Designing a minibinder against a universal stress protein

The site on this universal stress protein from Enterobacteriaceae mixes nonpolar side chains with charged and polar ones, spread over a helix, a strand and neighboring loops. A binder that covers such a surface displaces water from both kinds of group, and each kind asks for something different in return. Our starting point is a helical minibinder of 93 residues. All structures and binding effects here are computed predictions, not experimental findings.

The target sequence is: MYNTILMPVDVFEMELSDKAIRHAEFLAQEEGIIHLLHVLPGSANLSLHRFAADIRRFEEHLEAEANQRLQTLKQHFTLPESRLRSHVRFGSVRDEVNAMAKELHADVVVIGSHDPSITTHLLGSNASSVVRHAHVPVFVVR

The starting binder sequence is: SLEEAEEELEEELEKLRKKYEKIVEKVEDEEKKEKLRIILILLIRLIRSAFQRGAPKEAIEGLLELMRKIIKGLAIQVKEELEERKKKRKKKN

The first mutant is p.Leu46Gln, and its predicted outcome for engagement of the target is a large loss. Binder Leu46, in helix 2, rests against Phe58, His61 and Glu65 of the target helix. With glutamine there is no reliable bound structure to inspect. A plausible inference is that its amide gives up water beside Phe58 without finding good hydrogen-bond partners.

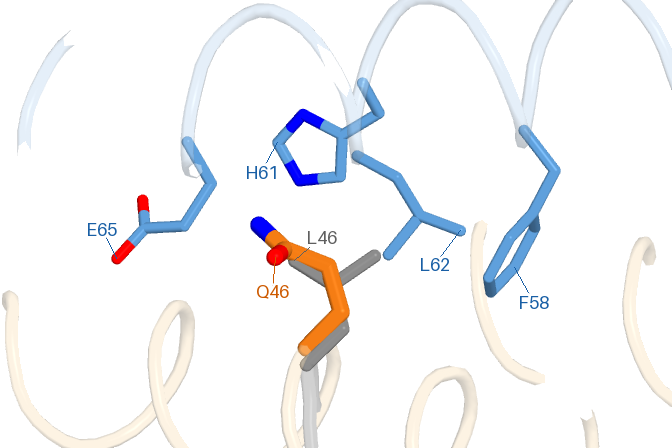
The p.Leu46Gln substitution, with the old side chain in gray, the new one in orange, and target Phe58, His61, Leu62 and Glu65 in blue. In every panel, a dashed line is a polar contact in that particular model; the description keeps to bonds found in a majority of the models.

Against the target, p.Leu66Asp makes for a worse predicted binder. Leu66, in binder helix 3, lies against target Asp54, Arg57 and Phe58. The mutant's placement is uncertain, but aspartate removes nonpolar surface and would put a negative charge near Asp54, costs that may outweigh any attraction to Arg57.

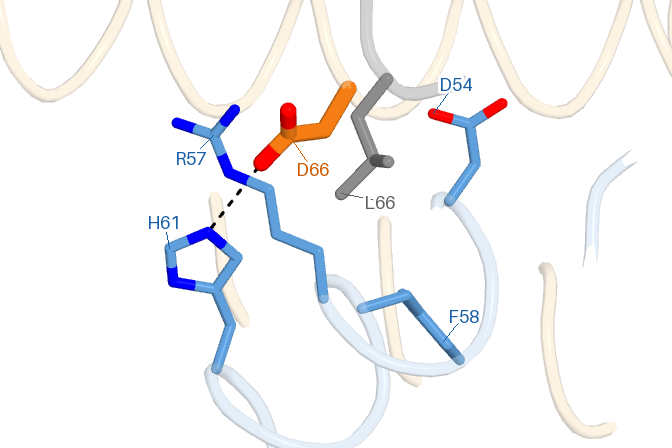
The p.Leu66Asp substitution beside target Asp54, Arg57, Phe58 and His61.

For p.Ile70Val, the modelled interface is worse than that of the best design so far, still the starting sequence. Binder Ile70 reaches from helix 3 to target Asp54, Ile55 and Phe58. Valine is similar but one carbon smaller, and the mutant yields no dependable complex, which suggests that reach matters here.

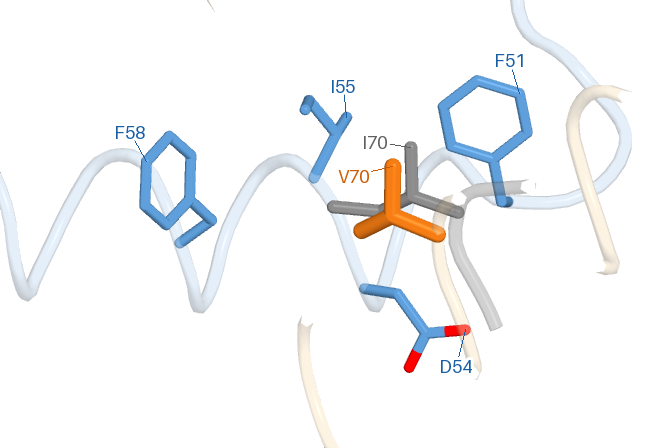
The p.Ile70Val substitution with target Phe51, Asp54, Ile55 and Phe58.

With p.Leu82Gln, the binder is expected to bind more avidly, and this mutant becomes the best design so far. Neither residue at this helix 3 position touches the target steadily. Elsewhere, binder Arg45 loses a hydrogen bond to the backbone of target Phe12. The contacts do not explain the gain.

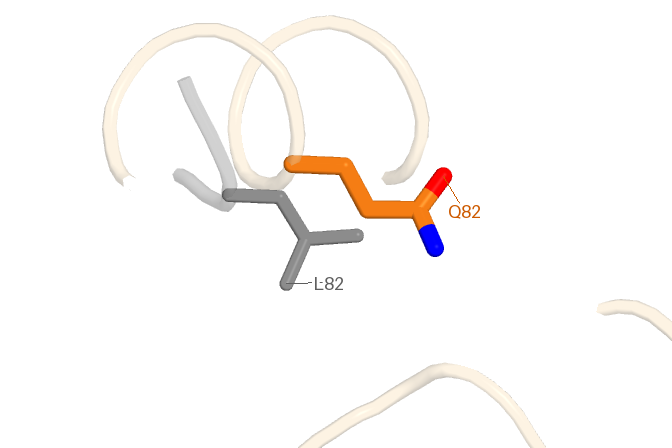
The p.Leu82Gln substitution, with no target residue near enough to draw.

Predicted binding after p.Leu46Asn is far worse than that of the best design so far. In that design, binder Leu46 touches target Leu62 as well as Phe58, His61 and Glu65. Asparagine, like glutamine, leaves the binding arrangement unresolved. Amides of two lengths fare alike, so polarity is a likelier cause than length.

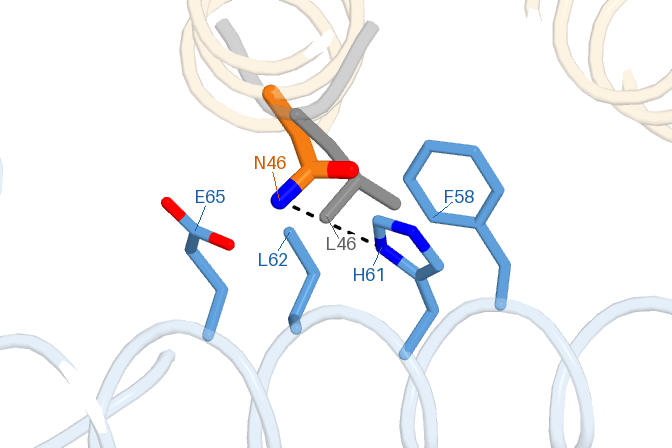
The p.Leu46Asn substitution among target Phe58, His61, Leu62 and Glu65.

Should p.Arg53Tyr be adopted, the target is predicted to be held far more weakly. Arg53, in binder helix 2, forms a salt bridge with target Glu65. Tyrosine is neutral and less flexible, and the mutant cannot be placed with confidence. Losing the charge pair is the probable cause, though the ring may also fit poorly.

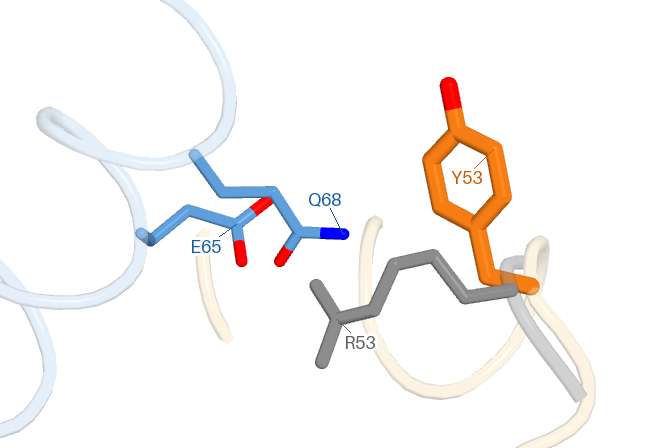
The p.Arg53Tyr substitution near target Glu65 and Gln68.

The computed outcome of p.Ile76Glu for engagement of the target is an improvement, and it is carried forward with Gln82. Binder Ile76, in helix 3, leans on target Arg50, whereas glutamate only grazes it. Opposite charges attract without close packing, which may account for the gain. Binder Ser49 also comes into contact with target Glu65.

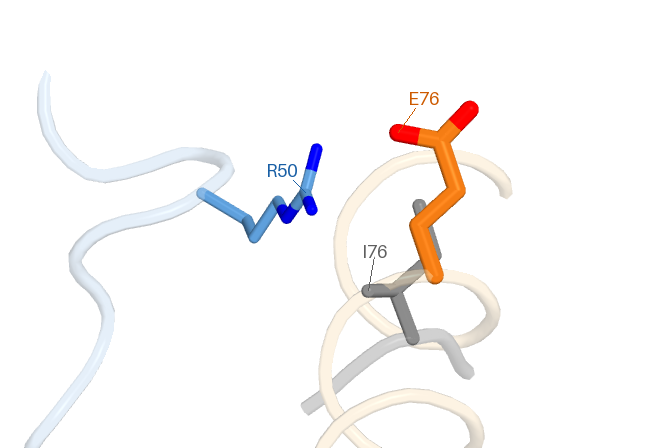
The p.Ile76Glu substitution beside target Arg50.

The substitution p.Leu42Tyr makes for a better predicted binder, and it too is kept. Leu42, in binder helix 2, contacts target Pro41, Phe58 and Leu62. Tyrosine retains these and reaches Phe12 and Leu40, so its ring seems to fill a nonpolar hollow more completely. Elsewhere, binder Arg45 gains a salt bridge with target Asp10 and contact with Phe12, while binder Ile70 regains contact with target Phe58.

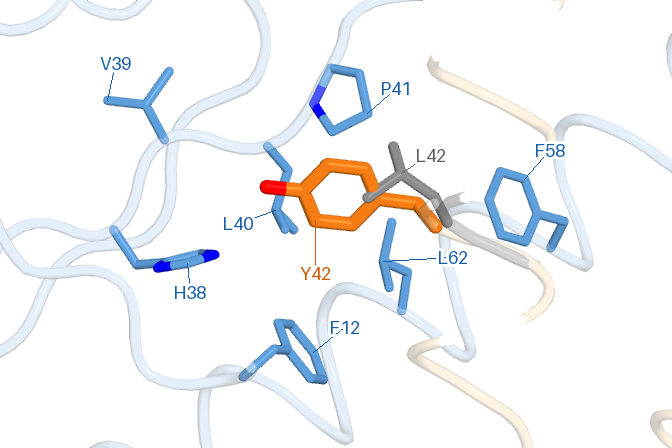
The p.Leu42Tyr substitution among target Phe12, His38, Val39, Leu40, Pro41, Phe58 and Leu62.

For p.Ile60Val, the modelled interface is about equal to that of the best design so far. Neither side chain at this helix 3 position makes lasting contact with the target, which may be why the trimming that hurts at binder position 70 is tolerated here. Binder Arg53 gains packing against target Glu65 without evident benefit, and Ile60 stays.

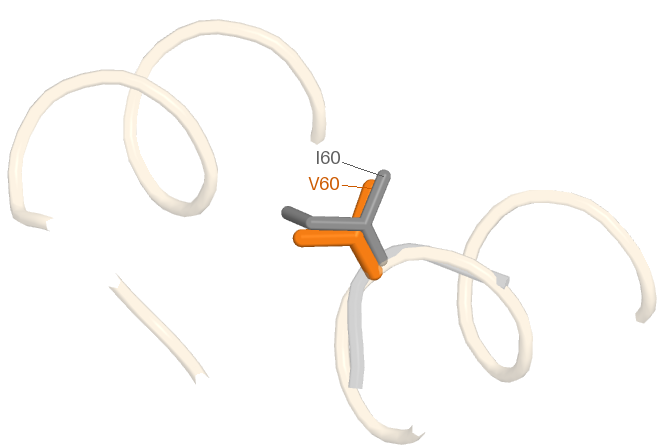
The p.Ile60Val substitution, with no target residue within drawing distance.

With p.Leu74Lys, the binder is expected to bind far less avidly. Leu74, in binder helix 3, sits against Phe51 in a target loop, and no trustworthy complex emerges with lysine. The likely difficulty is that a charged group, which needs water or a partner, replaces a nonpolar contact. Target Arg50 in the same loop might add repulsion.

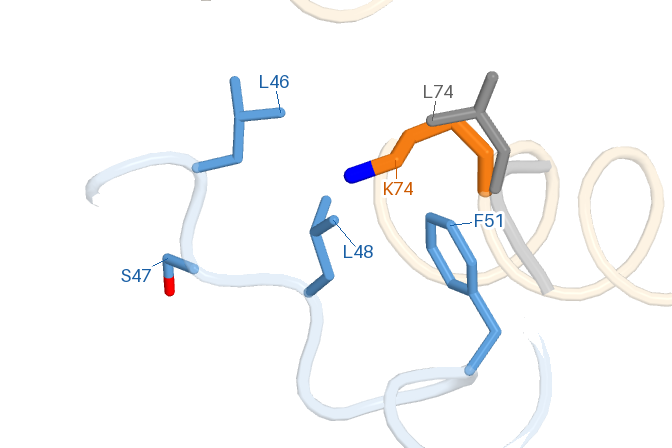
The p.Leu74Lys mutant laid onto the earlier design's pose, with target Leu46, Ser47, Leu48 and Phe51.

Predicted binding after p.Leu46Gly is on par with that of the best design so far. The leucine's contacts with target Phe58, His61, Leu62 and Glu65 give way to a hydrogen bond from the glycine backbone to His61. Binder Tyr42 gains packing and a hydrogen bond with target His38, and binder Ile47 meets Phe58, although binder Gln77 loses its hold on target Phe51 and the Arg50 backbone. Neighbors apparently compensate for an absent side chain, suggesting that the amides suffer more from what they introduce than from what they remove. The binder keeps Leu46.

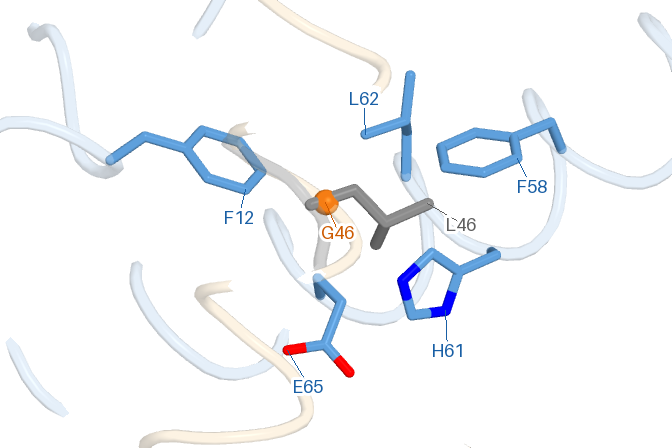
The p.Leu46Gly substitution with target Phe12, Phe58, His61, Leu62 and Glu65.

Should p.Lys35Ile be adopted, the target is predicted to be held about as tightly. Both residues at this helix 2 position touch the target's own Leu46, so the hydrocarbon part of lysine may already supply what is needed. Binder Leu36 also gains contact with that leucine, and binder Tyr42 hydrogen-bonds to target His38, but with no clear advantage Lys35 remains.

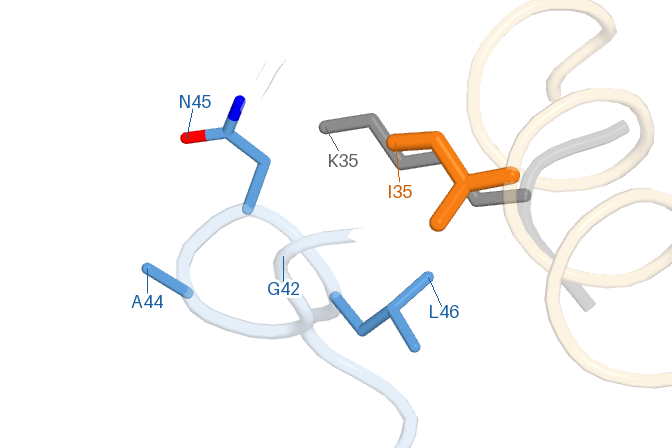
The p.Lys35Ile substitution near target Gly42, Ala44, Asn45 and Leu46.

The computed outcome of p.Glu80Asp is essentially no change. Glu80, in binder helix 3, both lies against target Arg50 and forms a salt bridge with it. The shorter aspartate keeps only the salt bridge, implying that charge matters more than length here. Glu80 is retained.

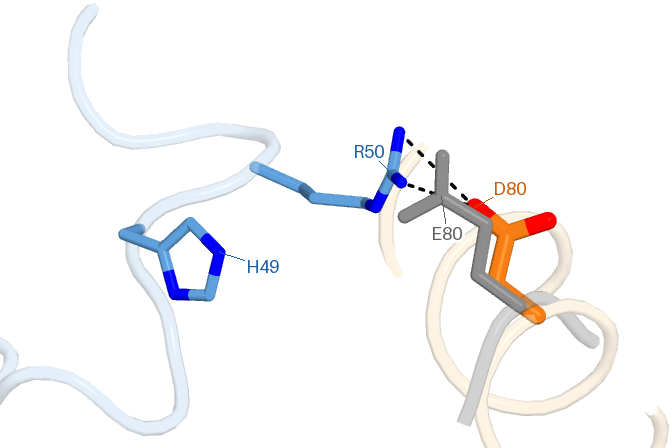
The p.Glu80Asp substitution beside target His49 and Arg50.

Against the target, p.Leu46Arg makes for a far worse predicted binder. Target Glu65 might look like a partner for arginine, but binder Leu46 also adjoins target Phe58, His61 and Leu62, and the mutant finds no convincing placement. Taken with the amides and glycine, this suggests that the site accepts a gap much more readily than a buried polar or charged side chain.

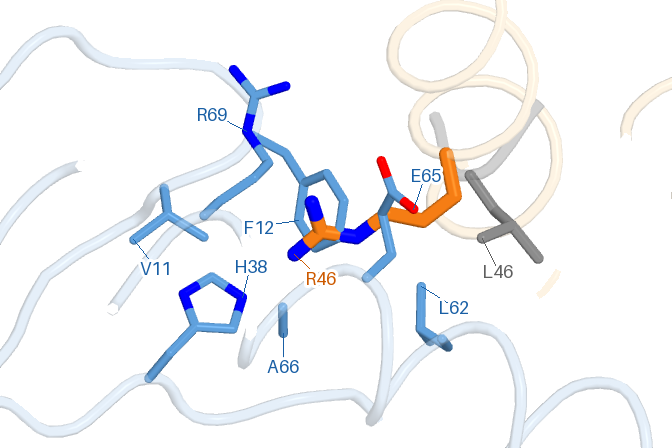
The p.Leu46Arg mutant laid onto the earlier design's pose, with target Val11, Phe12, His38, Leu62, Glu65, Ala66 and Arg69.

For p.Tyr42Trp, the modelled interface roughly matches that of the best design so far. Tryptophan touches the same target residues as tyrosine: Phe12, Leu40, Pro41, Phe58 and Leu62. Binder Ile39 gains contact with target Ile55, but the Arg45 and Ile70 contacts that the binder acquired with tyrosine are lost. Either ring appears to fill the hollow adequately, and Tyr42 stays.

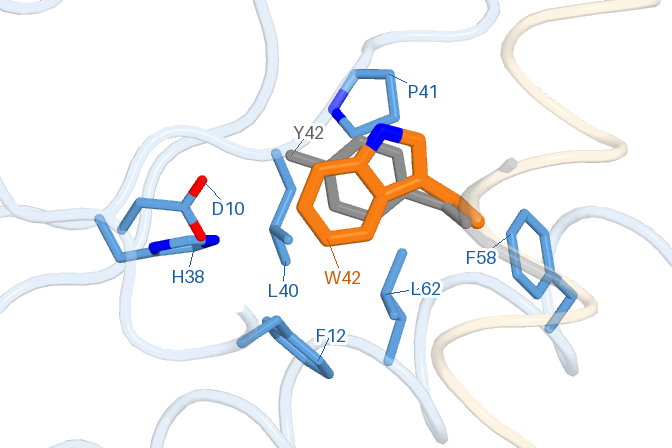
The p.Tyr42Trp substitution among target Asp10, Phe12, His38, Leu40, Pro41, Phe58 and Leu62.

With p.Leu63Ala, the binder is expected to bind less avidly. Leu63, in binder helix 3, rests on target His61, while alanine makes no steady contact. Binder Arg53 also loses its hydrogen bond and packing with target Gln68, and binder Gln77 parts from target Phe51. New packing and a hydrogen bond between binder Tyr42 and target His38 apparently fail to offset these losses.

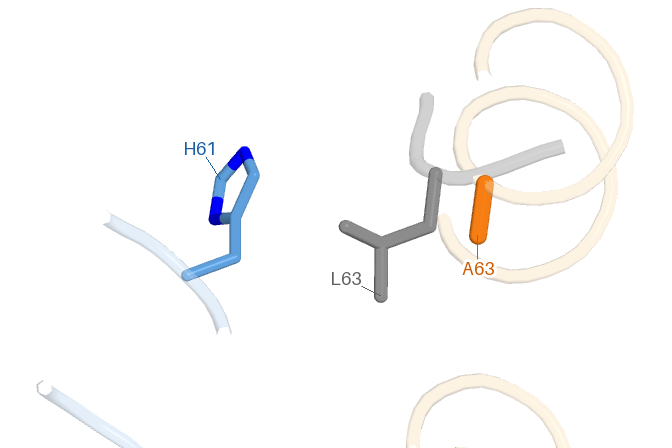
The p.Leu63Ala substitution beside target His61.

The best design overall carries p.Leu42Tyr, p.Ile76Glu and p.Leu82Gln. It is predicted to bind far better than the starting design, and its interface is modelled with confidence. In this complex, binder Glu76 forms a salt bridge with target Arg50.

The final sequence is: SLEEAEEELEEELEKLRKKYEKIVEKVEDEEKKEKLRIILIYLIRLIRSAFQRGAPKEAIEGLLELMRKIIKGLAEQVKEEQEERKKKRKKKN

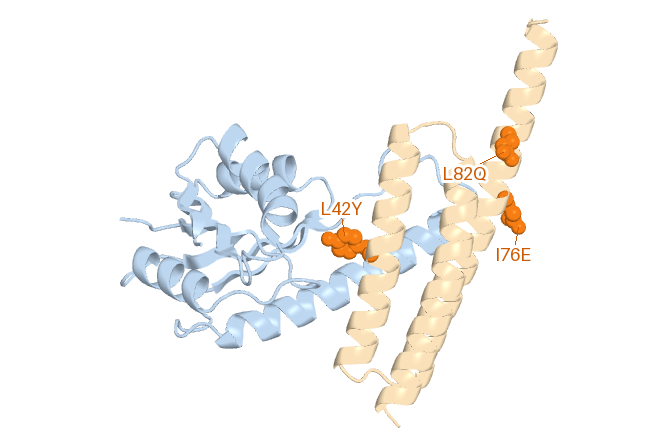
The whole final complex, with the target in pale blue, the binder in pale orange, and side chains that differ from the start as orange spheres.

The predictions favor a binder with a nonpolar center over target Phe58 and its neighbors. On binder helix 2, that means an aromatic ring at position 42, either tyrosine or tryptophan, and leucine at 46, where glycine is also tolerated. On helix 3, it means leucines at 63, 66 and 74 and isoleucine at 70, together covering the target from His61 to Phe51.

Around that center, the predictions favor complementary charges: arginine at binder position 53 for target Glu65, and acidic residues at 76 and 80 for target Arg50. Binder Arg45 pairs with target Asp10 and Glu13, and binder Gln77 hydrogen-bonds to the target's loop backbone, though neither is tested by substitution. The changes to avoid, by these predictions, are polar or charged side chains at binder position 46, aspartate at 66, lysine at 74, tyrosine at 53, and shorter side chains at 63 and 70.